# Side-chain chemistry of a minibinder against a DUF6795 protein

A helical binder lying on an exposed β-sheet must cover nonpolar patches while accommodating the charged side chains among them, which are costly to remove from water. The DUF6795 domain-containing protein from Marinimicrobium posed this problem for a two-helix minibinder of 64 residues.

Target sequence: MSLFGEKQNIVVASPVEGIITHHGTPAAGAQVEQFLRWKDENGETRTVETDKSGHFLLPVREDEVRISPLSRFVIHQKITVRFQGEETVIWSLGTSHRELYGELGKKPEALHCELTGEPATMELEDGLLYTLCHWN

Starting binder sequence: NILEEIIEILDKIATDLFAIYIFLKELDPKSKDVKRVKKKIKFVIFLIREAQSELEKERRKEKQ

Predicted starting complex, target first:
Amino acid sequence: MSLFGEKQNIVVASPVEGIITHHGTPAAGAQVEQFLRWKDENGETRTVETDKSGHFLLPVREDEVRISPLSRFVIHQKITVRFQGEETVIWSLGTSHRELYGELGKKPEALHCELTGEPATMELEDGLLYTLCHWN
Amino acid sequence: NILEEIIEILDKIATDLFAIYIFLKELDPKSKDVKRVKKKIKFVIFLIREAQSELEKERRKEKQ
Repeated sequence: MSLFGEKQNIVVASPVEGIITHHGTPAAGAQVEQFLRWKDENGETRTVETDKSGHFLLPVREDEVRISPLSRFVIHQKITVRFQGEETVIWSLGTSHRELYGELGKKPEALHCELTGEPATMELEDGLLYTLCHWN
Repeated sequence: NILEEIIEILDKIATDLFAIYIFLKELDPKSKDVKRVKKKIKFVIFLIREAQSELEKERRKEKQ
């Protein structure tokens, strides 16, 4: 009995890996907090820490969901960095893509987030991204 | 901190408006009225993000 939408594995968030700097210096020991909301209002938060080079890795987040006939999946991702008592939003994304690396349509290479940088809004295919990060 | 709270509220409003934008895309993709509303919602999102960016800069000045 699978008439009301089959369960599907989706990628809620592709891996996000990069370097964080503050005034051009590696932000070592920074707390990188990822907030994800895709199925209920409360969402889910995960935290990792940067290493001595300012490097961080947020692993993939997958989920098994039932797809409604209405297909109303909108995924929200907000990445916030806490460093030296300051909180900086480095990445805030809304997207309807649910496949691996669908957020940007490719894997972002050499992701670099300078905490004093200027954020900008970028229009994506079925997505909108607010970020101060840069990538290839 | 009041500035940080305002920034967080603006971010939430922008992401919720994006959800509305996507839902309108599904509602009636051929409707001229729906297309017009979608353009307005996208424009509002851009304005909110612009305001958020300016407040982020103000916050950085206070921390220097």

All structures were predicted, and every outcome was inferred from them rather than measured. Each mutant was made from, and compared with, the best design so far, called the incumbent. Below, replaced residues belong to the binder and their contact partners to the target.

## The Ser92–Tyr130 patch and the flanking loops

The first mutant carried Arg49→Gln/Arg59→Gln in helix 2. Arg49 had hydrogen-bonded to Ser92 and lain against Thr121 and Tyr130, while Arg59 bonded to the Glu87 backbone. The ranking hardly moved, and the starting design stayed. In a shifted pose, Gln59 only grazed Glu87, but Gln49 still reached Ser92 and Tyr130, suggesting that this patch did not require a positive charge.

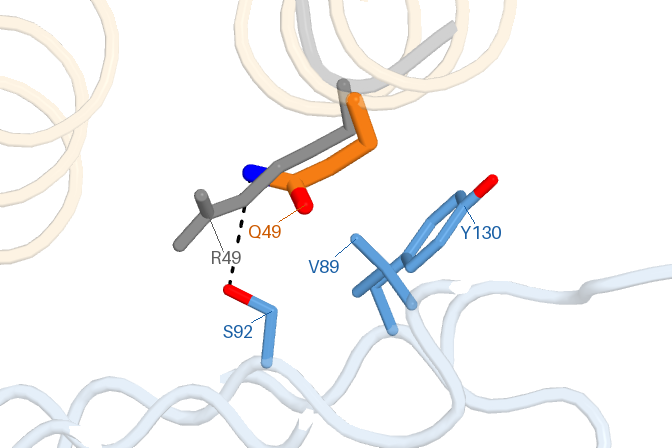
Arg49→Gln beside target Val89, Ser92 and Tyr130, with the old binder overlaid on the new pose (old side chain gray, new orange, target residues blue). These views use one predicted model apiece and draw its polar contacts as dashes; the discussion ignores those that don't recur across predictions.

Lys25→Gln/Glu26→Asp/Glu56→Asn altered a lysine salt-bridged to Asp126 and two loosely engaged glutamates, Glu26 near Arg72 and Glu56 near Val89 and Tyr130. Predicted binding was essentially unchanged, and nothing was retained. The pose moved, with Asp26 pairing with Arg72 and Asn56 bonding to the Glu87 backbone, perhaps offsetting the lost bridge.

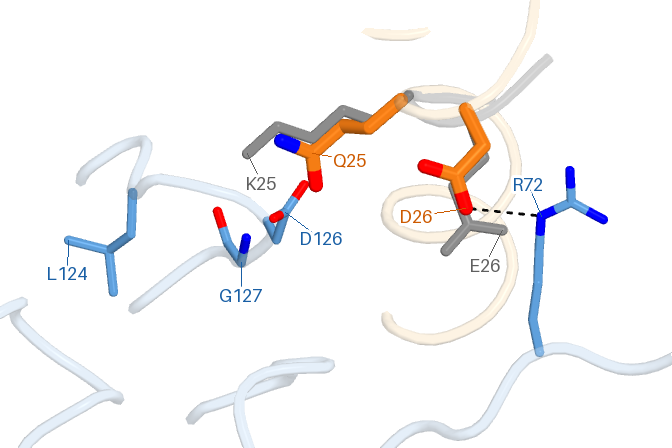
Glu26→Asp and Lys25→Gln near target Arg72, Leu124, Asp126 and Gly127, with the old binder overlaid on the new pose.

In Glu26→Asn/Ser53→Val, the acid near Arg72 was replaced together with a serine resting on Pro119. This mutant ranked lower. It could not be placed reliably on the target, so contacts could not show whether lost charge or the branched valine was responsible.

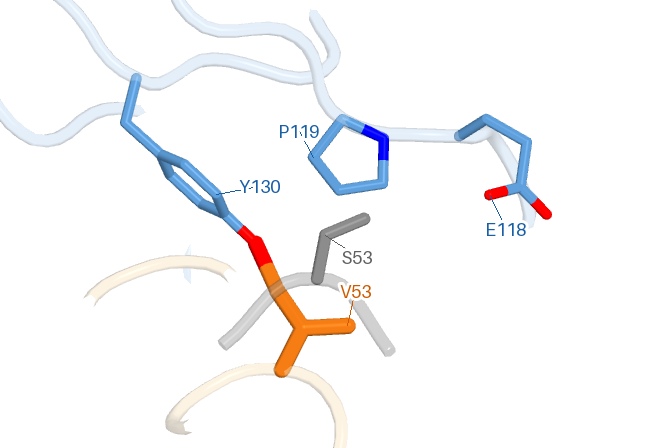
Ser53→Val with target Glu118, Pro119 and Tyr130.

Arg49→Asn/Ser53→Ala revisited the arginine on Ser92, Thr121 and Tyr130 and the serine on Pro119. The pair was predicted to improve binding and became the incumbent. Asn49 kept the Ser92 bond and Tyr130 contact, Ala53 lay lightly against Val89 and Tyr130, and binder Asp11 and Lys12 gained contacts with target Phe35 and Arg37, respectively. Smaller side chains may have let the helices settle differently, although neither replacement was tested alone.

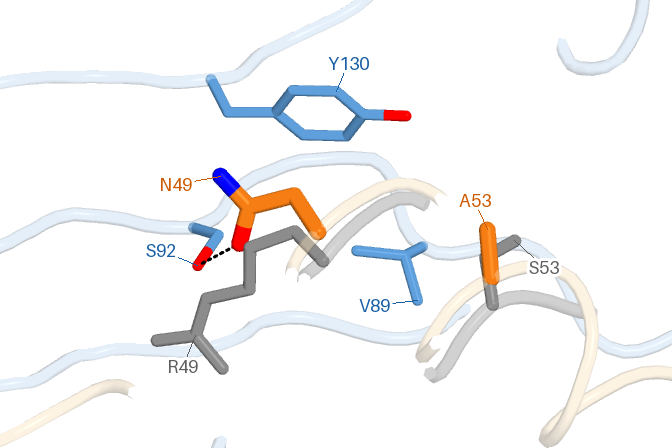
Arg49→Asn/Ser53→Ala near target Val89, Ser92 and Tyr130, with the old binder overlaid on the new pose.

Two aromatic residues changed in Phe23→Tyr/Phe46→Ile, the first having touched Arg72 and Val74 and the second Tyr130. The mutant ranked level with the incumbent and was set aside. Tyr23 stayed on Arg72 while Ile46 met Thr121, apparently an even exchange of packing.

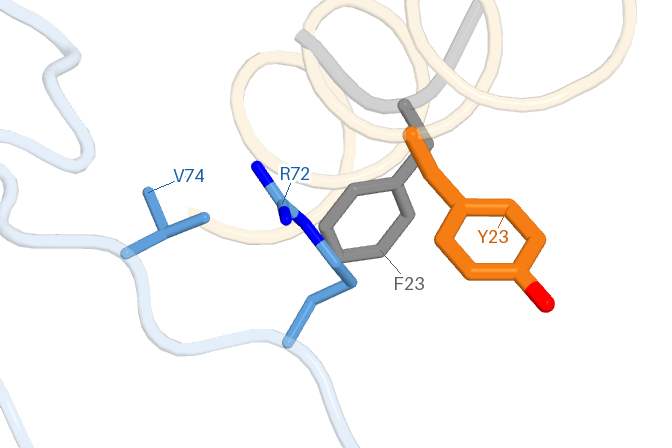
Phe23→Tyr beside target Arg72 and Val74.

## The Lys78–Glu87 region and the face of helix 1

Lys57→Leu removed a helix 2 charge that had only brushed Glu87. It was predicted to destabilize the complex. Leucine found no lasting partner, and the loss of longer-range attraction to the acidic target may have mattered.

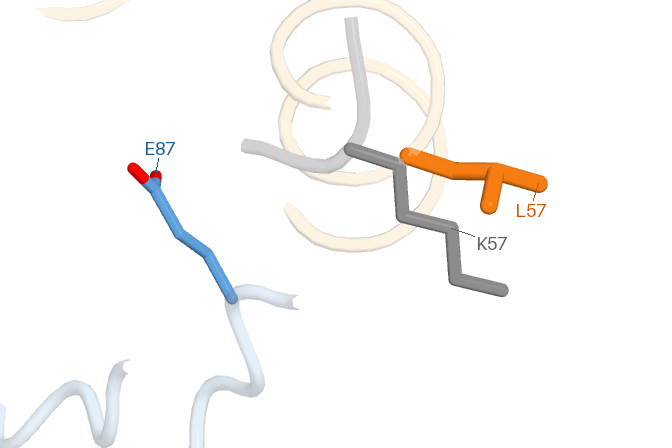
Lys57→Leu near target Glu87.

Early in helix 1, Ile7→Met changed a residue in marginal contact with Lys78. The mutant ranked below the incumbent. Methionine made the same marginal contact, offering no local explanation, although distant contacts rearranged and binder Lys25 lost its salt bridge to Asp126.

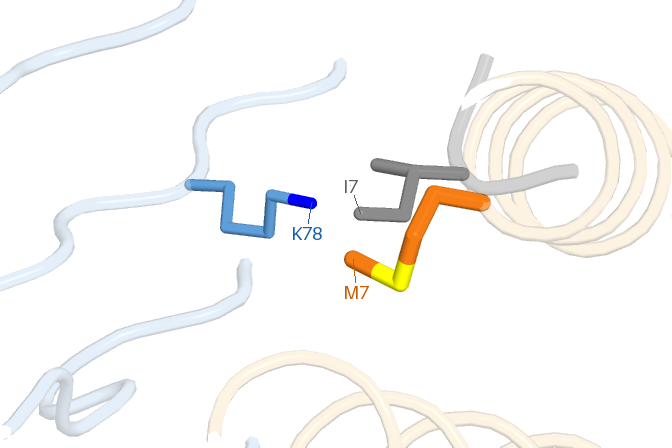
Ile7→Met near target Lys78.

Lys12→Ile/Tyr21→Lys replaced a lysine that contacted target Arg37 and paired with target Glu41, along with a tyrosine lying on Leu128. The combination was predicted to impair binding severely. No dependable pose emerged; losing the salt bridge and putting a charge beside leucine were both plausible causes.

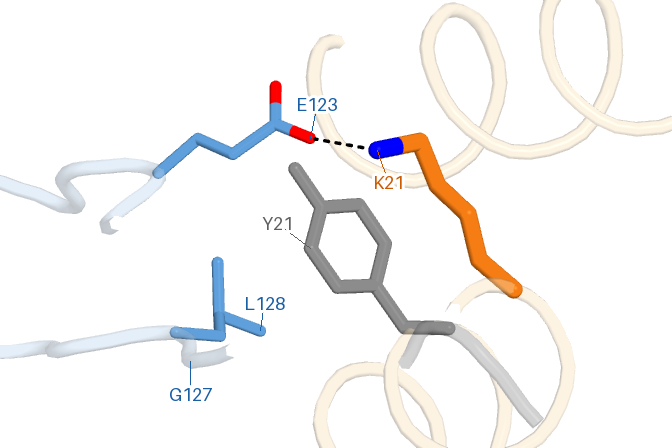
Tyr21→Lys with target Glu123, Gly127 and Leu128.

Glu56→His concerned a helix 2 acid that formed a salt bridge with Lys78 but also pressed against the like-charged Glu87. This mutant ranked far higher and took over as incumbent. His56 hydrogen-bonded to both residues and packed against Thr80, Glu87 and Val89. Imidazole can both donate and accept hydrogen bonds, so it probably relieved the repulsion while still satisfying the lysine.

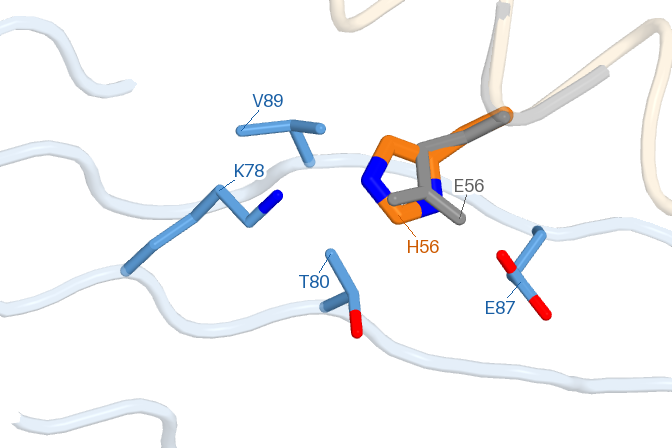
Glu56→His among target Lys78, Thr80, Glu87 and Val89.

In the middle of helix 1, Phe18→Asn exchanged a ring covering His76, Leu93, Gly94 and Leu128 for a small amide. The replacement was predicted to impair binding. Of those partners only Gly94 remained, and binder Thr15 lost its hydrogen bond to His76. A large nonpolar group seemed better able to fill the space above glycine.

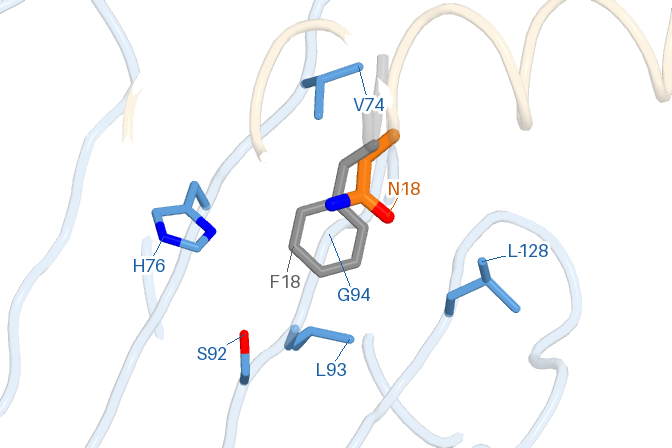
Phe18→Asn among target Val74, His76, Ser92, Leu93, Gly94 and Leu128.

## The charged rim and the surroundings of Leu128

Phe46→Leu/Arg60→Lys involved helix 2 residues resting on Tyr130 and on Gly85 and Glu86, respectively. Predicted stability was about the same, so the incumbent stood. Leu46 still met Tyr130, whereas Lys60 merely skimmed Arg82, implying that neither the ring nor the guanidinium was essential.

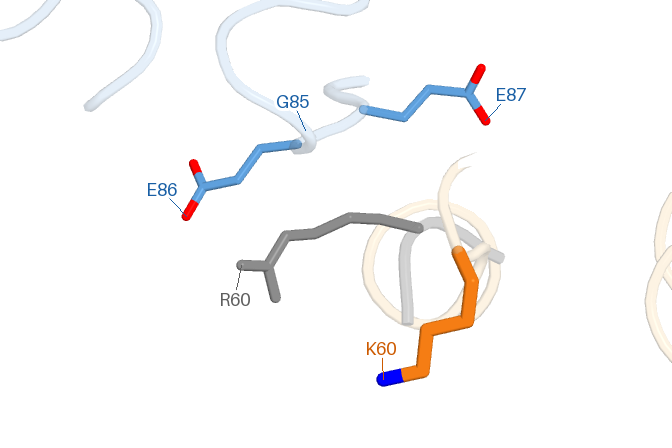
Arg60→Lys near target Gly85, Glu86 and Glu87.

Three acids were neutralized in Asp11→Val/Glu26→Gln/Glu50→Met. Asp11 had touched target Phe35 and His76 and paired with Lys78, Glu26 had paired with Arg72, and Glu50 had hydrogen-bonded to Tyr130. The mutant ranked far lower. Val11 and Met50 preserved packing on Phe35 and Tyr130, but the polar interactions at all three positions vanished. The lost salt bridges were a likely cause, though their shares could not be separated.

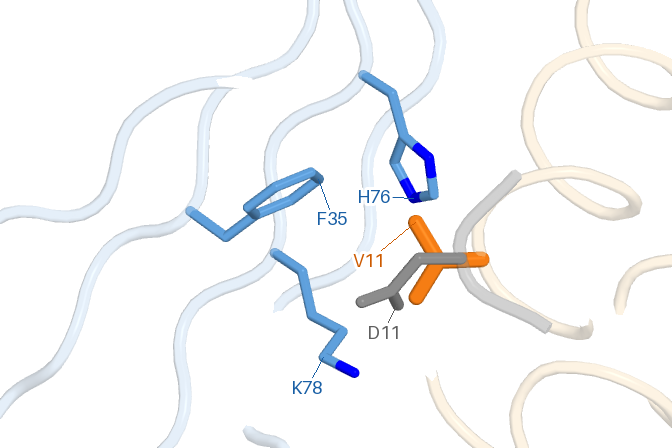
Asp11→Val beside target Phe35, His76 and Lys78.

Phe23→Trp/Glu50→Tyr enlarged the ring on Arg72 and replaced the acid bonded to Tyr130. With little change in rank, neither was carried forward. Trp23 remained on Arg72 and Tyr50 reached Pro119, which suggested that the Tyr130 hydrogen bond was replaceable.

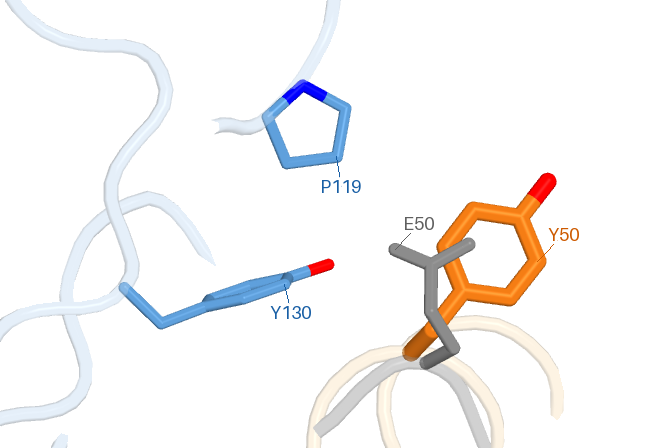
Glu50→Tyr near target Pro119 and Tyr130.

Phe23→Lys/Lys42→Asp/Arg59→Met altered charges on both helices. Phe23 had lain on Arg72, Lys42 had paired with Glu123 while touching Thr121 and Leu128, and Arg59 had paired with Glu87. Together the replacements were predicted to destabilize the complex greatly. Lys23 held no steady contact and both bridges disappeared, although Asp42 bonded to Thr121. Placing like charges near Arg72 and Glu123 may have compounded these losses.

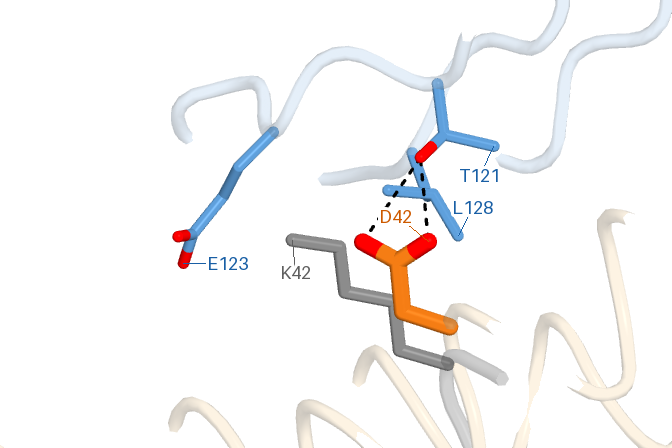
Lys42→Asp beside target Thr121, Glu123 and Leu128.

Lys12→His returned to the helix 1 residue lying against target Arg37 and Glu41. It left predicted binding much as before and was not adopted. Histidine touched both partners and bonded to the Glu41 backbone, so another polar side chain could apparently serve here.

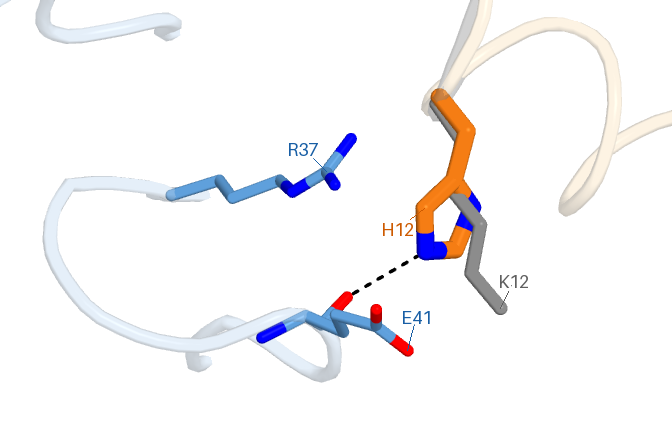
Lys12→His beside target Arg37 and Glu41.

Tyr21→Trp/Gln52→Glu/Arg60→Ala changed the ring on Leu128, a glutamine just reaching Lys78 and Val89, and the arginine on Gly85 and Glu86. The mutant ranked higher and became the incumbent. Trp21 spanned Glu123 and Leu128 and hydrogen-bonded to the Gly127 backbone, Glu52 formed a salt bridge with Lys78, and Ala60 fitted against Glu86 and Glu87. The broader ring, the added ion pair and the reduced bulk could each have contributed.

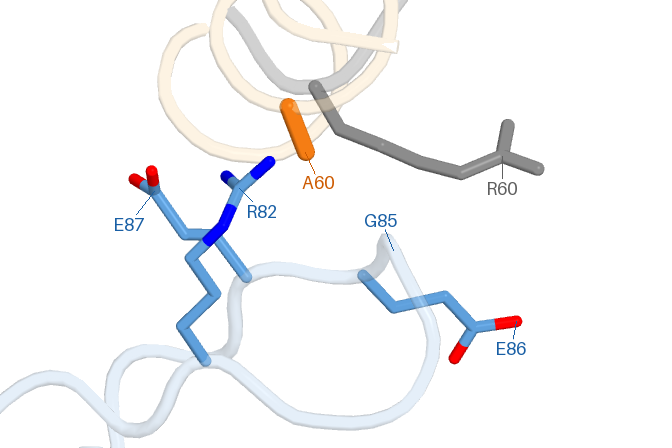
Arg60→Ala near target Arg82, Gly85, Glu86 and Glu87.

## The interface as a whole

That mutant was the best design overall, carrying Tyr21→Trp/Arg49→Asn/Gln52→Glu/Ser53→Ala/Glu56→His/Arg60→Ala. It ranked far higher than the start, and its interface was predicted with confidence.

Final binder sequence: NILEEIIEILDKIATDLFAIWIFLKELDPKSKDVKRVKKKIKFVIFLINEAEAELHKERAKEKQ

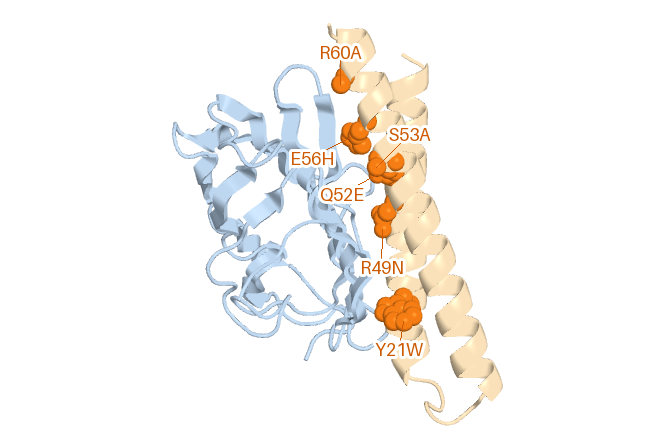
The final complex, with the target pale blue, the binder pale orange and side chains that differ from the start as orange spheres.

On helix 1, the predictions favored large aromatic residues: Phe18 over target Gly94 and Leu128, and Trp21 beside Leu128. On helix 2, the clearest preference was for histidine over glutamate at position 56, hydrogen-bonding to both Lys78 and Glu87. A compact amide at 49 for Ser92 and alanines at 53 and 60 were also favored, though, like Trp21, only within combined replacements.

Around these positions, the preferred design matched the target's charges, with binder Asp11 and Glu52 facing Lys78, Glu26 facing Arg72, and Lys42 facing Glu123. Position 12 accepted lysine or histidine, 23 other aromatics, and 46 aliphatic residues. The predictions argued against a small polar residue at 18, removing or reversing several paired charges at once, and assuming that lightly engaged binder residues such as Ile7 and Lys57 could be replaced freely.